Scientist: The target is a Chromatiaceae putative transposase, a YhgA-like domain-containing protein: MVDPADAPATLALHIYILFEHKSRTDYWVLLQLLRYILLQGEAYRKQHPEAKTLPPVYPLVLYHGQRLWRMPSDFHALIRPLPEALKPFVPQFRYALQDLSPRSDAEIMGDVLTRLVQLALRWIFSD

The starting design is a 64-residue minibinder: NDDEKEMKRLVKEGKRFARKIAKKIGKILLKLGRNVKIKITTFIRDDNGNVKIIEQTFVYKLKQ

Predicted complex (target, then binder):
């Protein structure tokens, strides 16, 4: 799972972050994020034509609006009806939300994303 | 202008966020006895659809 070019002494990681700032609630943000994930994957392939895999992409929504953000964060919520038999064949991802509407500051965002990244790293290095 | 000022603020926040993630990953991997080099590419999008791309590289090496 590590980049052989920097092994065995140094582990090399490449991580993409989609940092989406929103001042209003946006039900369709999931569709917009899917578009950006696709564009990022295509750009990566152009820059690394020999690559057989894609780097991880972490979509983030930073919300500074006044209304409560009640939008779904799971892409499958946009697809209805979605029979169980079709679930493996449709796109699936989530975004992380940092909701700063009448709440505390940016410290919350750092903690949430750090924990998710930590868990992913532990999974990568578990045999 | 106001759009440029807002994007500069978002870029600063995006750089800060990426640095926090890299630092936490680096700290974990150093505790596991691994040197680590982390490249983070951040796509920052504002409310108007303007995009900035930031690339940062962080290196963490064992010293103790």
């Amino acid at each position: 799972m590590v980049d052989p070019a920097d092994a065995p002494a140094t582990l090399a990681l490449h991580i993409y972050i989609l940092f989406e700032h929103k001042s209003r609630t946006d039900y369709w943000v999931l569709l917009q994020l899917l578009r950006y994930i696709l564009l990022q994957g295509e750009a990566y392939r152009k820059q690394h034509p020999e690559a057989k895999t894609l780097p991880p992409v972490y979509p983030l929504v930073l919300y500074h609006g006044q209304r409560l953000w009640r939008m779904p964060s799971d892409f499958h919520a946009l697809i209805r009806p979605l029979p169980e038999a079709l679930k493996p064949f449709v796109p699936q991802f989530r975004y992380a939300l940092q909701d700063l509407s009448p709440r505390s500051d940016a410290e919350i965002m750092g903690d949430v994303l750090t924990r998710l990244v930590q868990l992913a790293l532990r999974w990568i290095f578990s045999d | 202008n106001d759009d440029e000022k807002e994007m500069k603020r978002l870029v600063k926040e995006g750089k800060r966020f990426a640095r926090k993630i890299a630092k936490k990953i680096g700290k974990i991997l150093l505790k596991l006895g691994r040197n680590v080099k982390i490249k983070i590419t951040t796509f920052i999008r504002d409310d108007n659809g303007n995009v900035k791309i930031i690339e940062q590289t962080f290196v963490y090496k064992l010293k103790q």

How does it sit?

Colleague: Every structure and binding outcome here is computed, not measured. The binder's first strand pairs through backbone hydrogen bonds with the target's L11 to H21. Its first helix packs alongside, and its loop residue D47 touches target K22 and hydrogen-bonds to target S23's side chain and backbone.

Scientist: Do the binder substitutions I21->H and D47->F help or hurt?

Colleague: They hurt predicted binding. In the helix, H21 reaches target M109, but F47 cannot keep the loop's hydrogen bonds to target S23, a plausible cost.

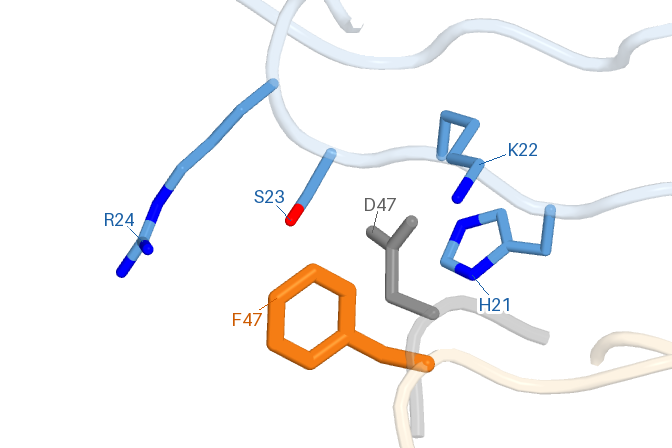
D47->F beside target H21 to R24, with the old side chain gray, the new orange and target residues blue. These views use one predicted model apiece and draw its polar contacts as dashes; the text follows the consensus of the predictions, so the two can differ.

Scientist: How do R45->Y and D47->N affect affinity?

Colleague: Predicted affinity decreases. On the strand, Y45 gains a hydrogen bond to target Q40 but loses arginine's contact with target E20 and backbone pairing with target H21. N47 lets go of target S23.

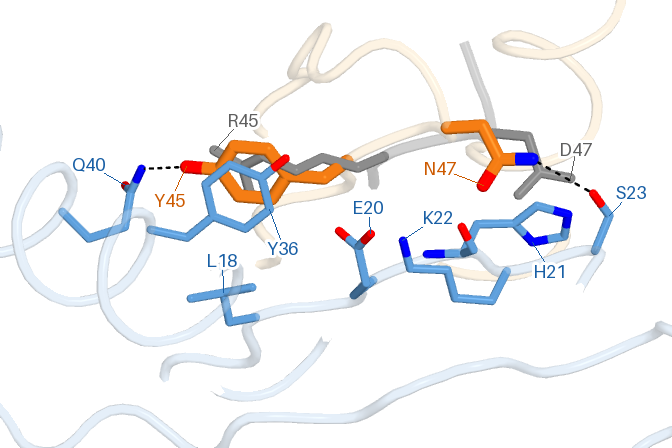
R45->Y and D47->N near target E20, S23, Y36 and Q40.

Scientist: What is the effect of K37->F with I40->F?

Colleague: Negative, in the prediction. These strand residues add packing on target A12 and I15 respectively, yet binder I25 and V36 lose contacts. The bulk may disturb the fit.

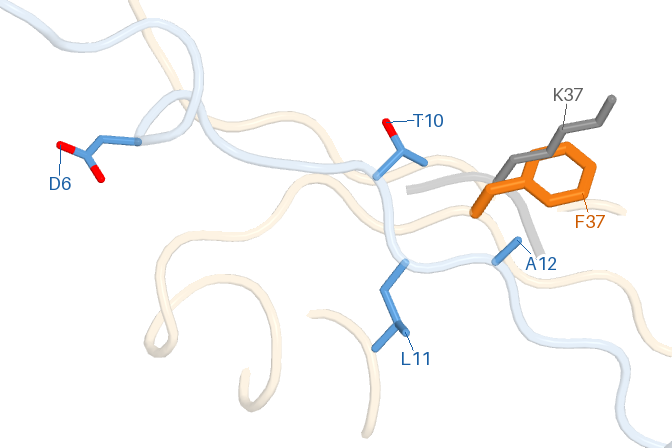
K37->F near target T10, L11 and A12.

Scientist: Is L10->I with D47->Q an upgrade?

Colleague: No, a predicted downgrade, so the start remains the current lead. Helix position 10 still touches target H21. Q47 hydrogen-bonds to target S23 but loses that residue's backbone and target K22, which may explain the drop.

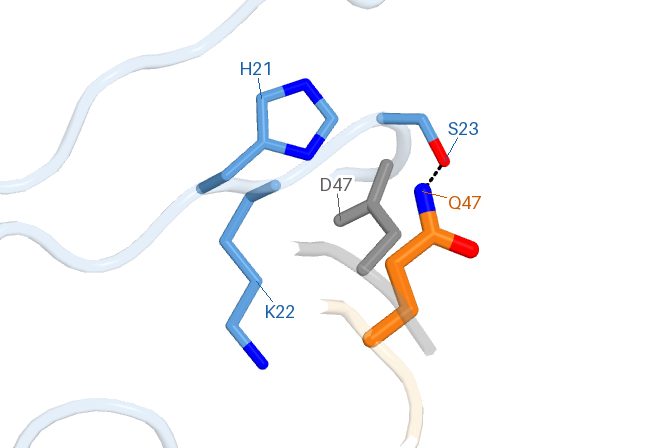
D47->Q beside target H21, K22 and S23.

Scientist: Does the variant with F17->Q and D47->E lose affinity?

Colleague: No, it gains predicted affinity and becomes the current lead. The longer E47 keeps aspartate's charge and hydrogen bonds while also reaching target H21. In the helix, Q17 retains only target L60 from phenylalanine's hydrophobic contacts, and binder E13 now meets target L62. Either substitution could be responsible.

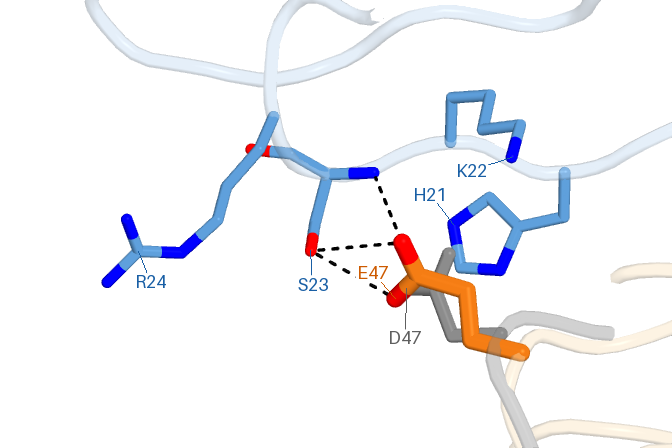
D47->E beside target H21 to R24.

Scientist: Does adding F43->T and I44->V help or hurt?

Colleague: It helps in the model, and both carry forward. T43 gives up packing on target Y16 and L18 but preserves the backbone pairing, while V44 still rests against target F19. Binder Q17 gains contact with target Q98, and binder I38 with target L13, so smaller strand residues may let the binder settle better.

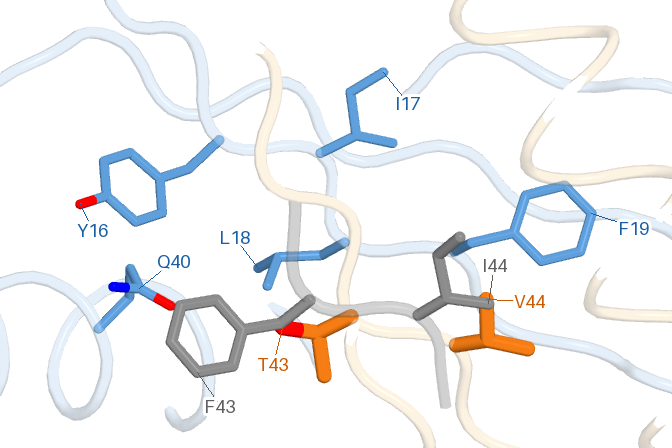
F43->T and I44->V along target Y16 to F19.

Scientist: What do K20->S and I28->W do to affinity?

Colleague: Nothing discernible is predicted, and the current lead stays. Neither helix position holds a lasting contact with the target, before or after.

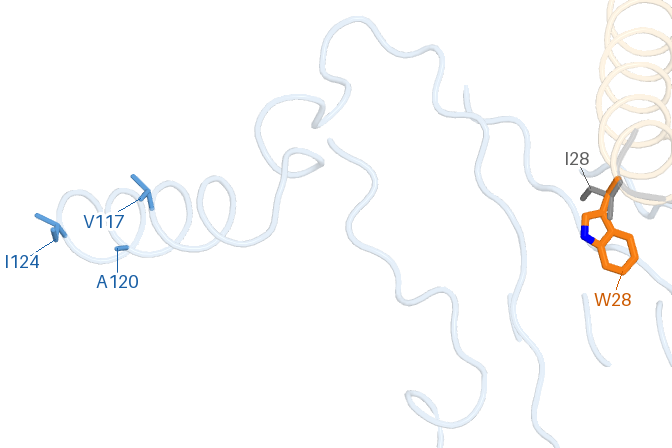
I28->W with target V117, A120 and I124.

Scientist: What is your verdict on Q17->N with I21->P?

Colleague: Negative for modelled binding. The shorter N17 touches target F19 and L60 but loses the hydrogen bond to target Q98. P21 still meets target Y58, though proline may strain the helix.

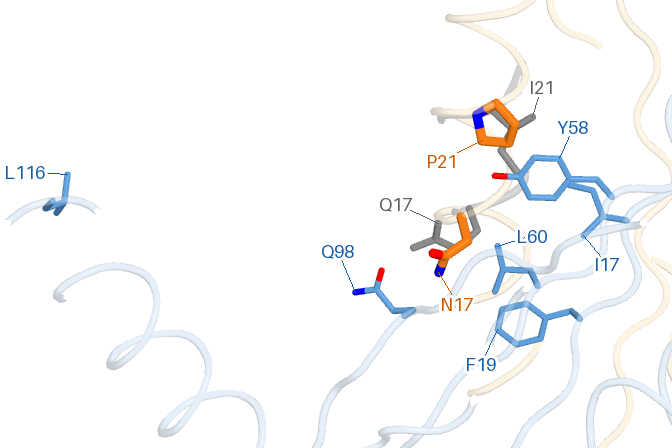
Q17->N and I21->P near target F19, Y58, L60 and Q98.

Scientist: Does I28->V with I40->V improve on the current lead?

Colleague: No, this step is a predicted sideways move and is not kept. Position 28 still has no stable contact, and V40 lies against target I17 as isoleucine does.

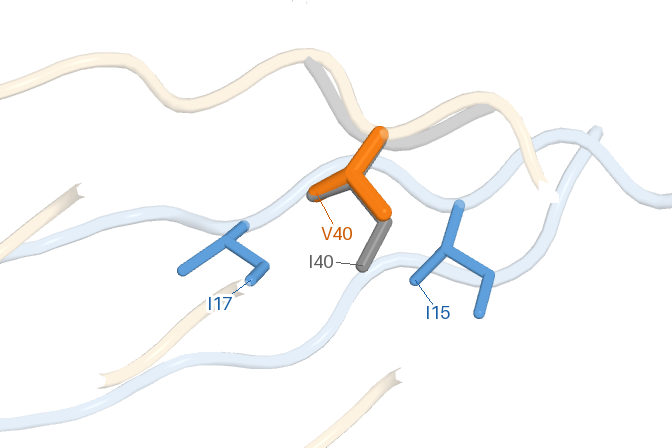
I40->V beside target I15 and I17.

Scientist: Do R34->M and V36->M cost affinity?

Colleague: Yes, computed affinity is lost. Replacing glancing contacts, M34 in the loop meets target I124, and M36 on the strand meets target L11 and L13. But binder Q17, L29 and I38 lose packing, perhaps outweighing those gains.

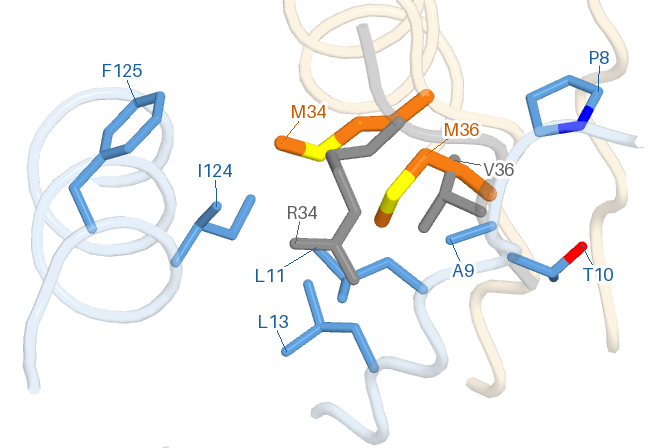
R34->M and V36->M near target L11, L13 and I124.

Scientist: Do I40->S and E47->R help or hurt?

Colleague: They are predicted to hurt. Position 40 turns polar and shifts from target I17 to I15, both hydrophobic. R47 touches target H21 but loses the hydrogen bonds to target S23, and its positive charge may sit poorly near target K22.

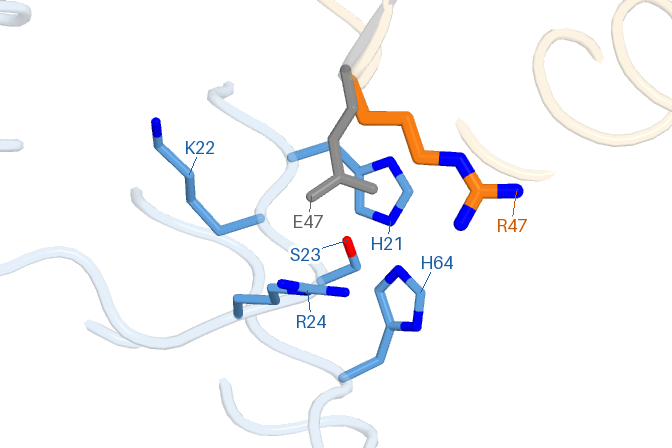
E47->R near target H21 to R24.

Scientist: How does affinity respond to G14->A with I21->L?

Colleague: Predicted affinity increases, making this the current lead. A14 rests on target F19, which glycine only grazes, and L21 adds target I17 while keeping target Y58. Both plausibly improve the hydrophobic fit, and alanine may also steady the helix.

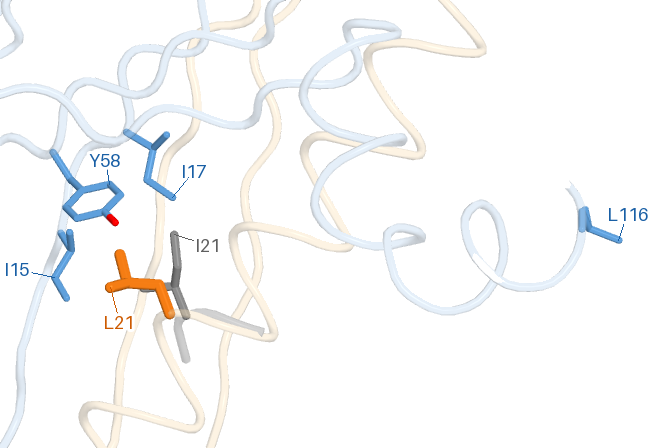
I21->L near target I17 and Y58.

Scientist: How do E13->D and V44->M affect binding?

Colleague: Negatively, and the predicted loss is large. The shorter D13 trades packing on target F19 and L62 for a hydrogen bond to target Q98. M44 stays on target F19, but binder L10 loses it, suggesting that packing around this ring is disrupted.

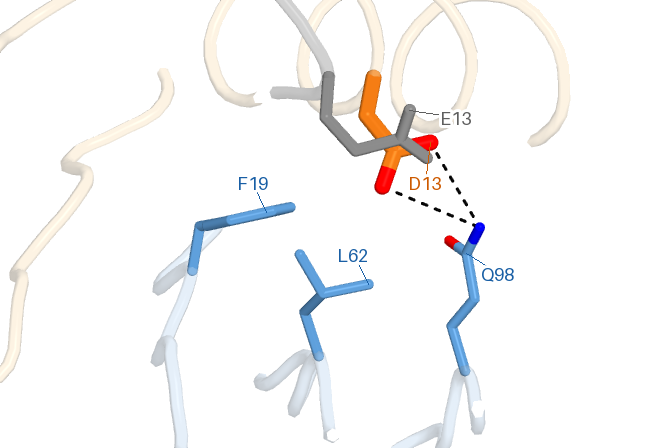
E13->D near target F19, L62 and Q98.

Scientist: Is L10->Q with Q17->E an upgrade?

Colleague: No, the model makes it a downgrade. Q10 gains a hydrogen bond to target H21 but leaves target F19. E17 keeps target L60 but loses the bond to target Q98, possibly because glutamate lacks glutamine's donor group.

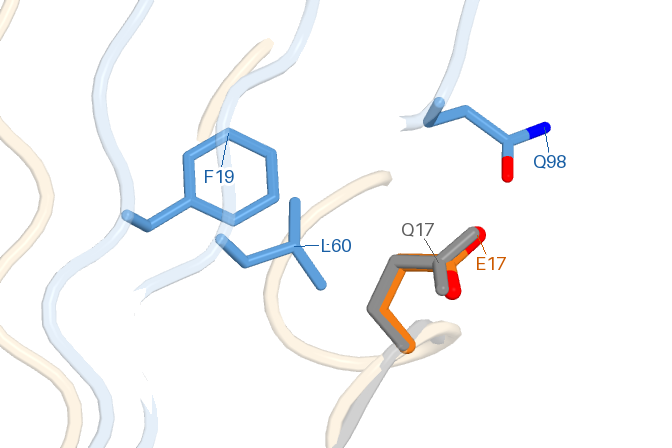
Q17->E near target F19, L60 and Q98.

Scientist: Is affinity lost with Q17->F and T41->V?

Colleague: Yes, predicted affinity falls steeply. F17 gains hydrophobic contacts with target I17, V112, L113 and L116 but cannot bond to target Q98. V41 keeps its backbone pairing but lacks the hydroxyl for bonding to target H14. Binder L10 and E13 also leave target F19. The added packing apparently cannot compensate.

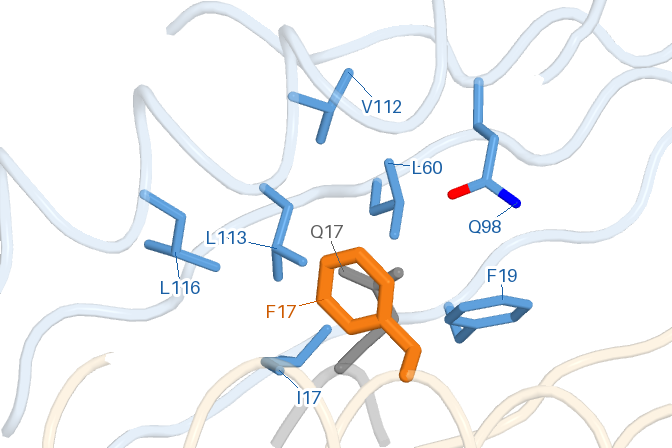
Q17->F among target I17, L60, Q98, V112, L113 and L116.

Scientist: Do K39->A and Q64->M help or hurt?

Colleague: Neither, by prediction, so the current lead stands. A39 preserves lysine's backbone pairing and contact with target H14, suggesting the long side chain is dispensable. The binder's terminal position 64 makes no persistent contact either way.

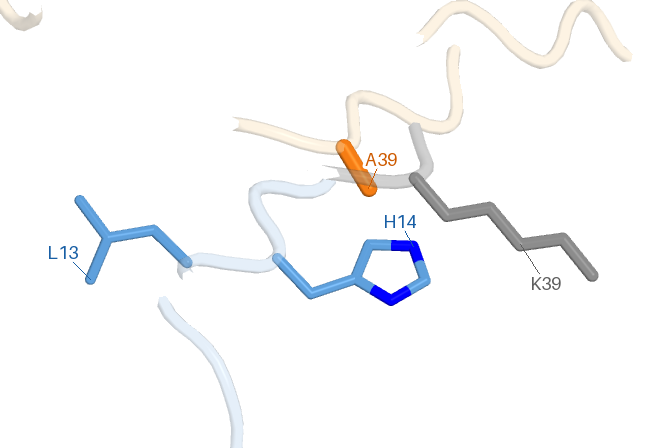
K39->A beside target L13 and H14.

Scientist: Which design is best overall?

Colleague: The one carrying G14->A, F17->Q, I21->L, F43->T, I44->V and D47->E. It is predicted to bind far better than the start, with a confidently modelled interface: NDDEKEMKRLVKEAKRQARKLAKKIGKILLKLGRNVKIKITTTVRDENGNVKIIEQTFVYKLKQ

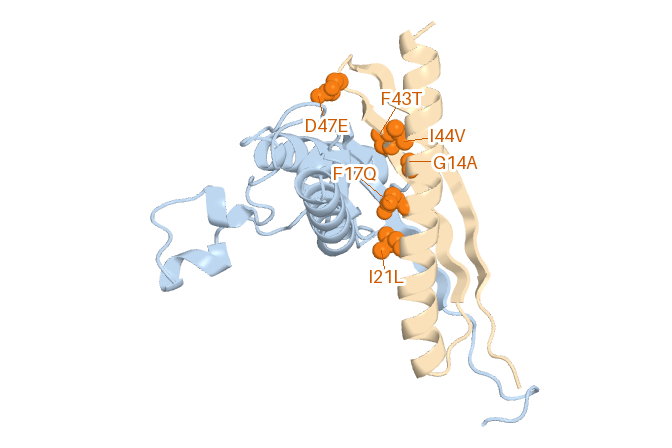
The whole final complex, with the target pale blue, the binder pale orange and side chains differing from the start as orange spheres.

Scientist: What does this target want from a binder?

Colleague: The predictions favor a strand paired along target L11 to H21, with threonine at binder 41 for target H14, a modest hydrophobic residue at 40, compact side chains at 43 and 44, and arginine at 45 beside target E20. On the binder's helix, they favor L10, E13 and A14 around target F19, Q17 bonding to target Q98, and L21 against target I17 and Y58. At loop position 47 they favor an acidic residue bonding to target S23, with glutamate in the best design.

Because substitutions come in pairs, each preference is an inference. Still, the predictions argue against sacrificing those hydrogen bonds, loosening the packing around target F19, putting proline in the helix, or adding bulk that gains contacts locally while losing them elsewhere.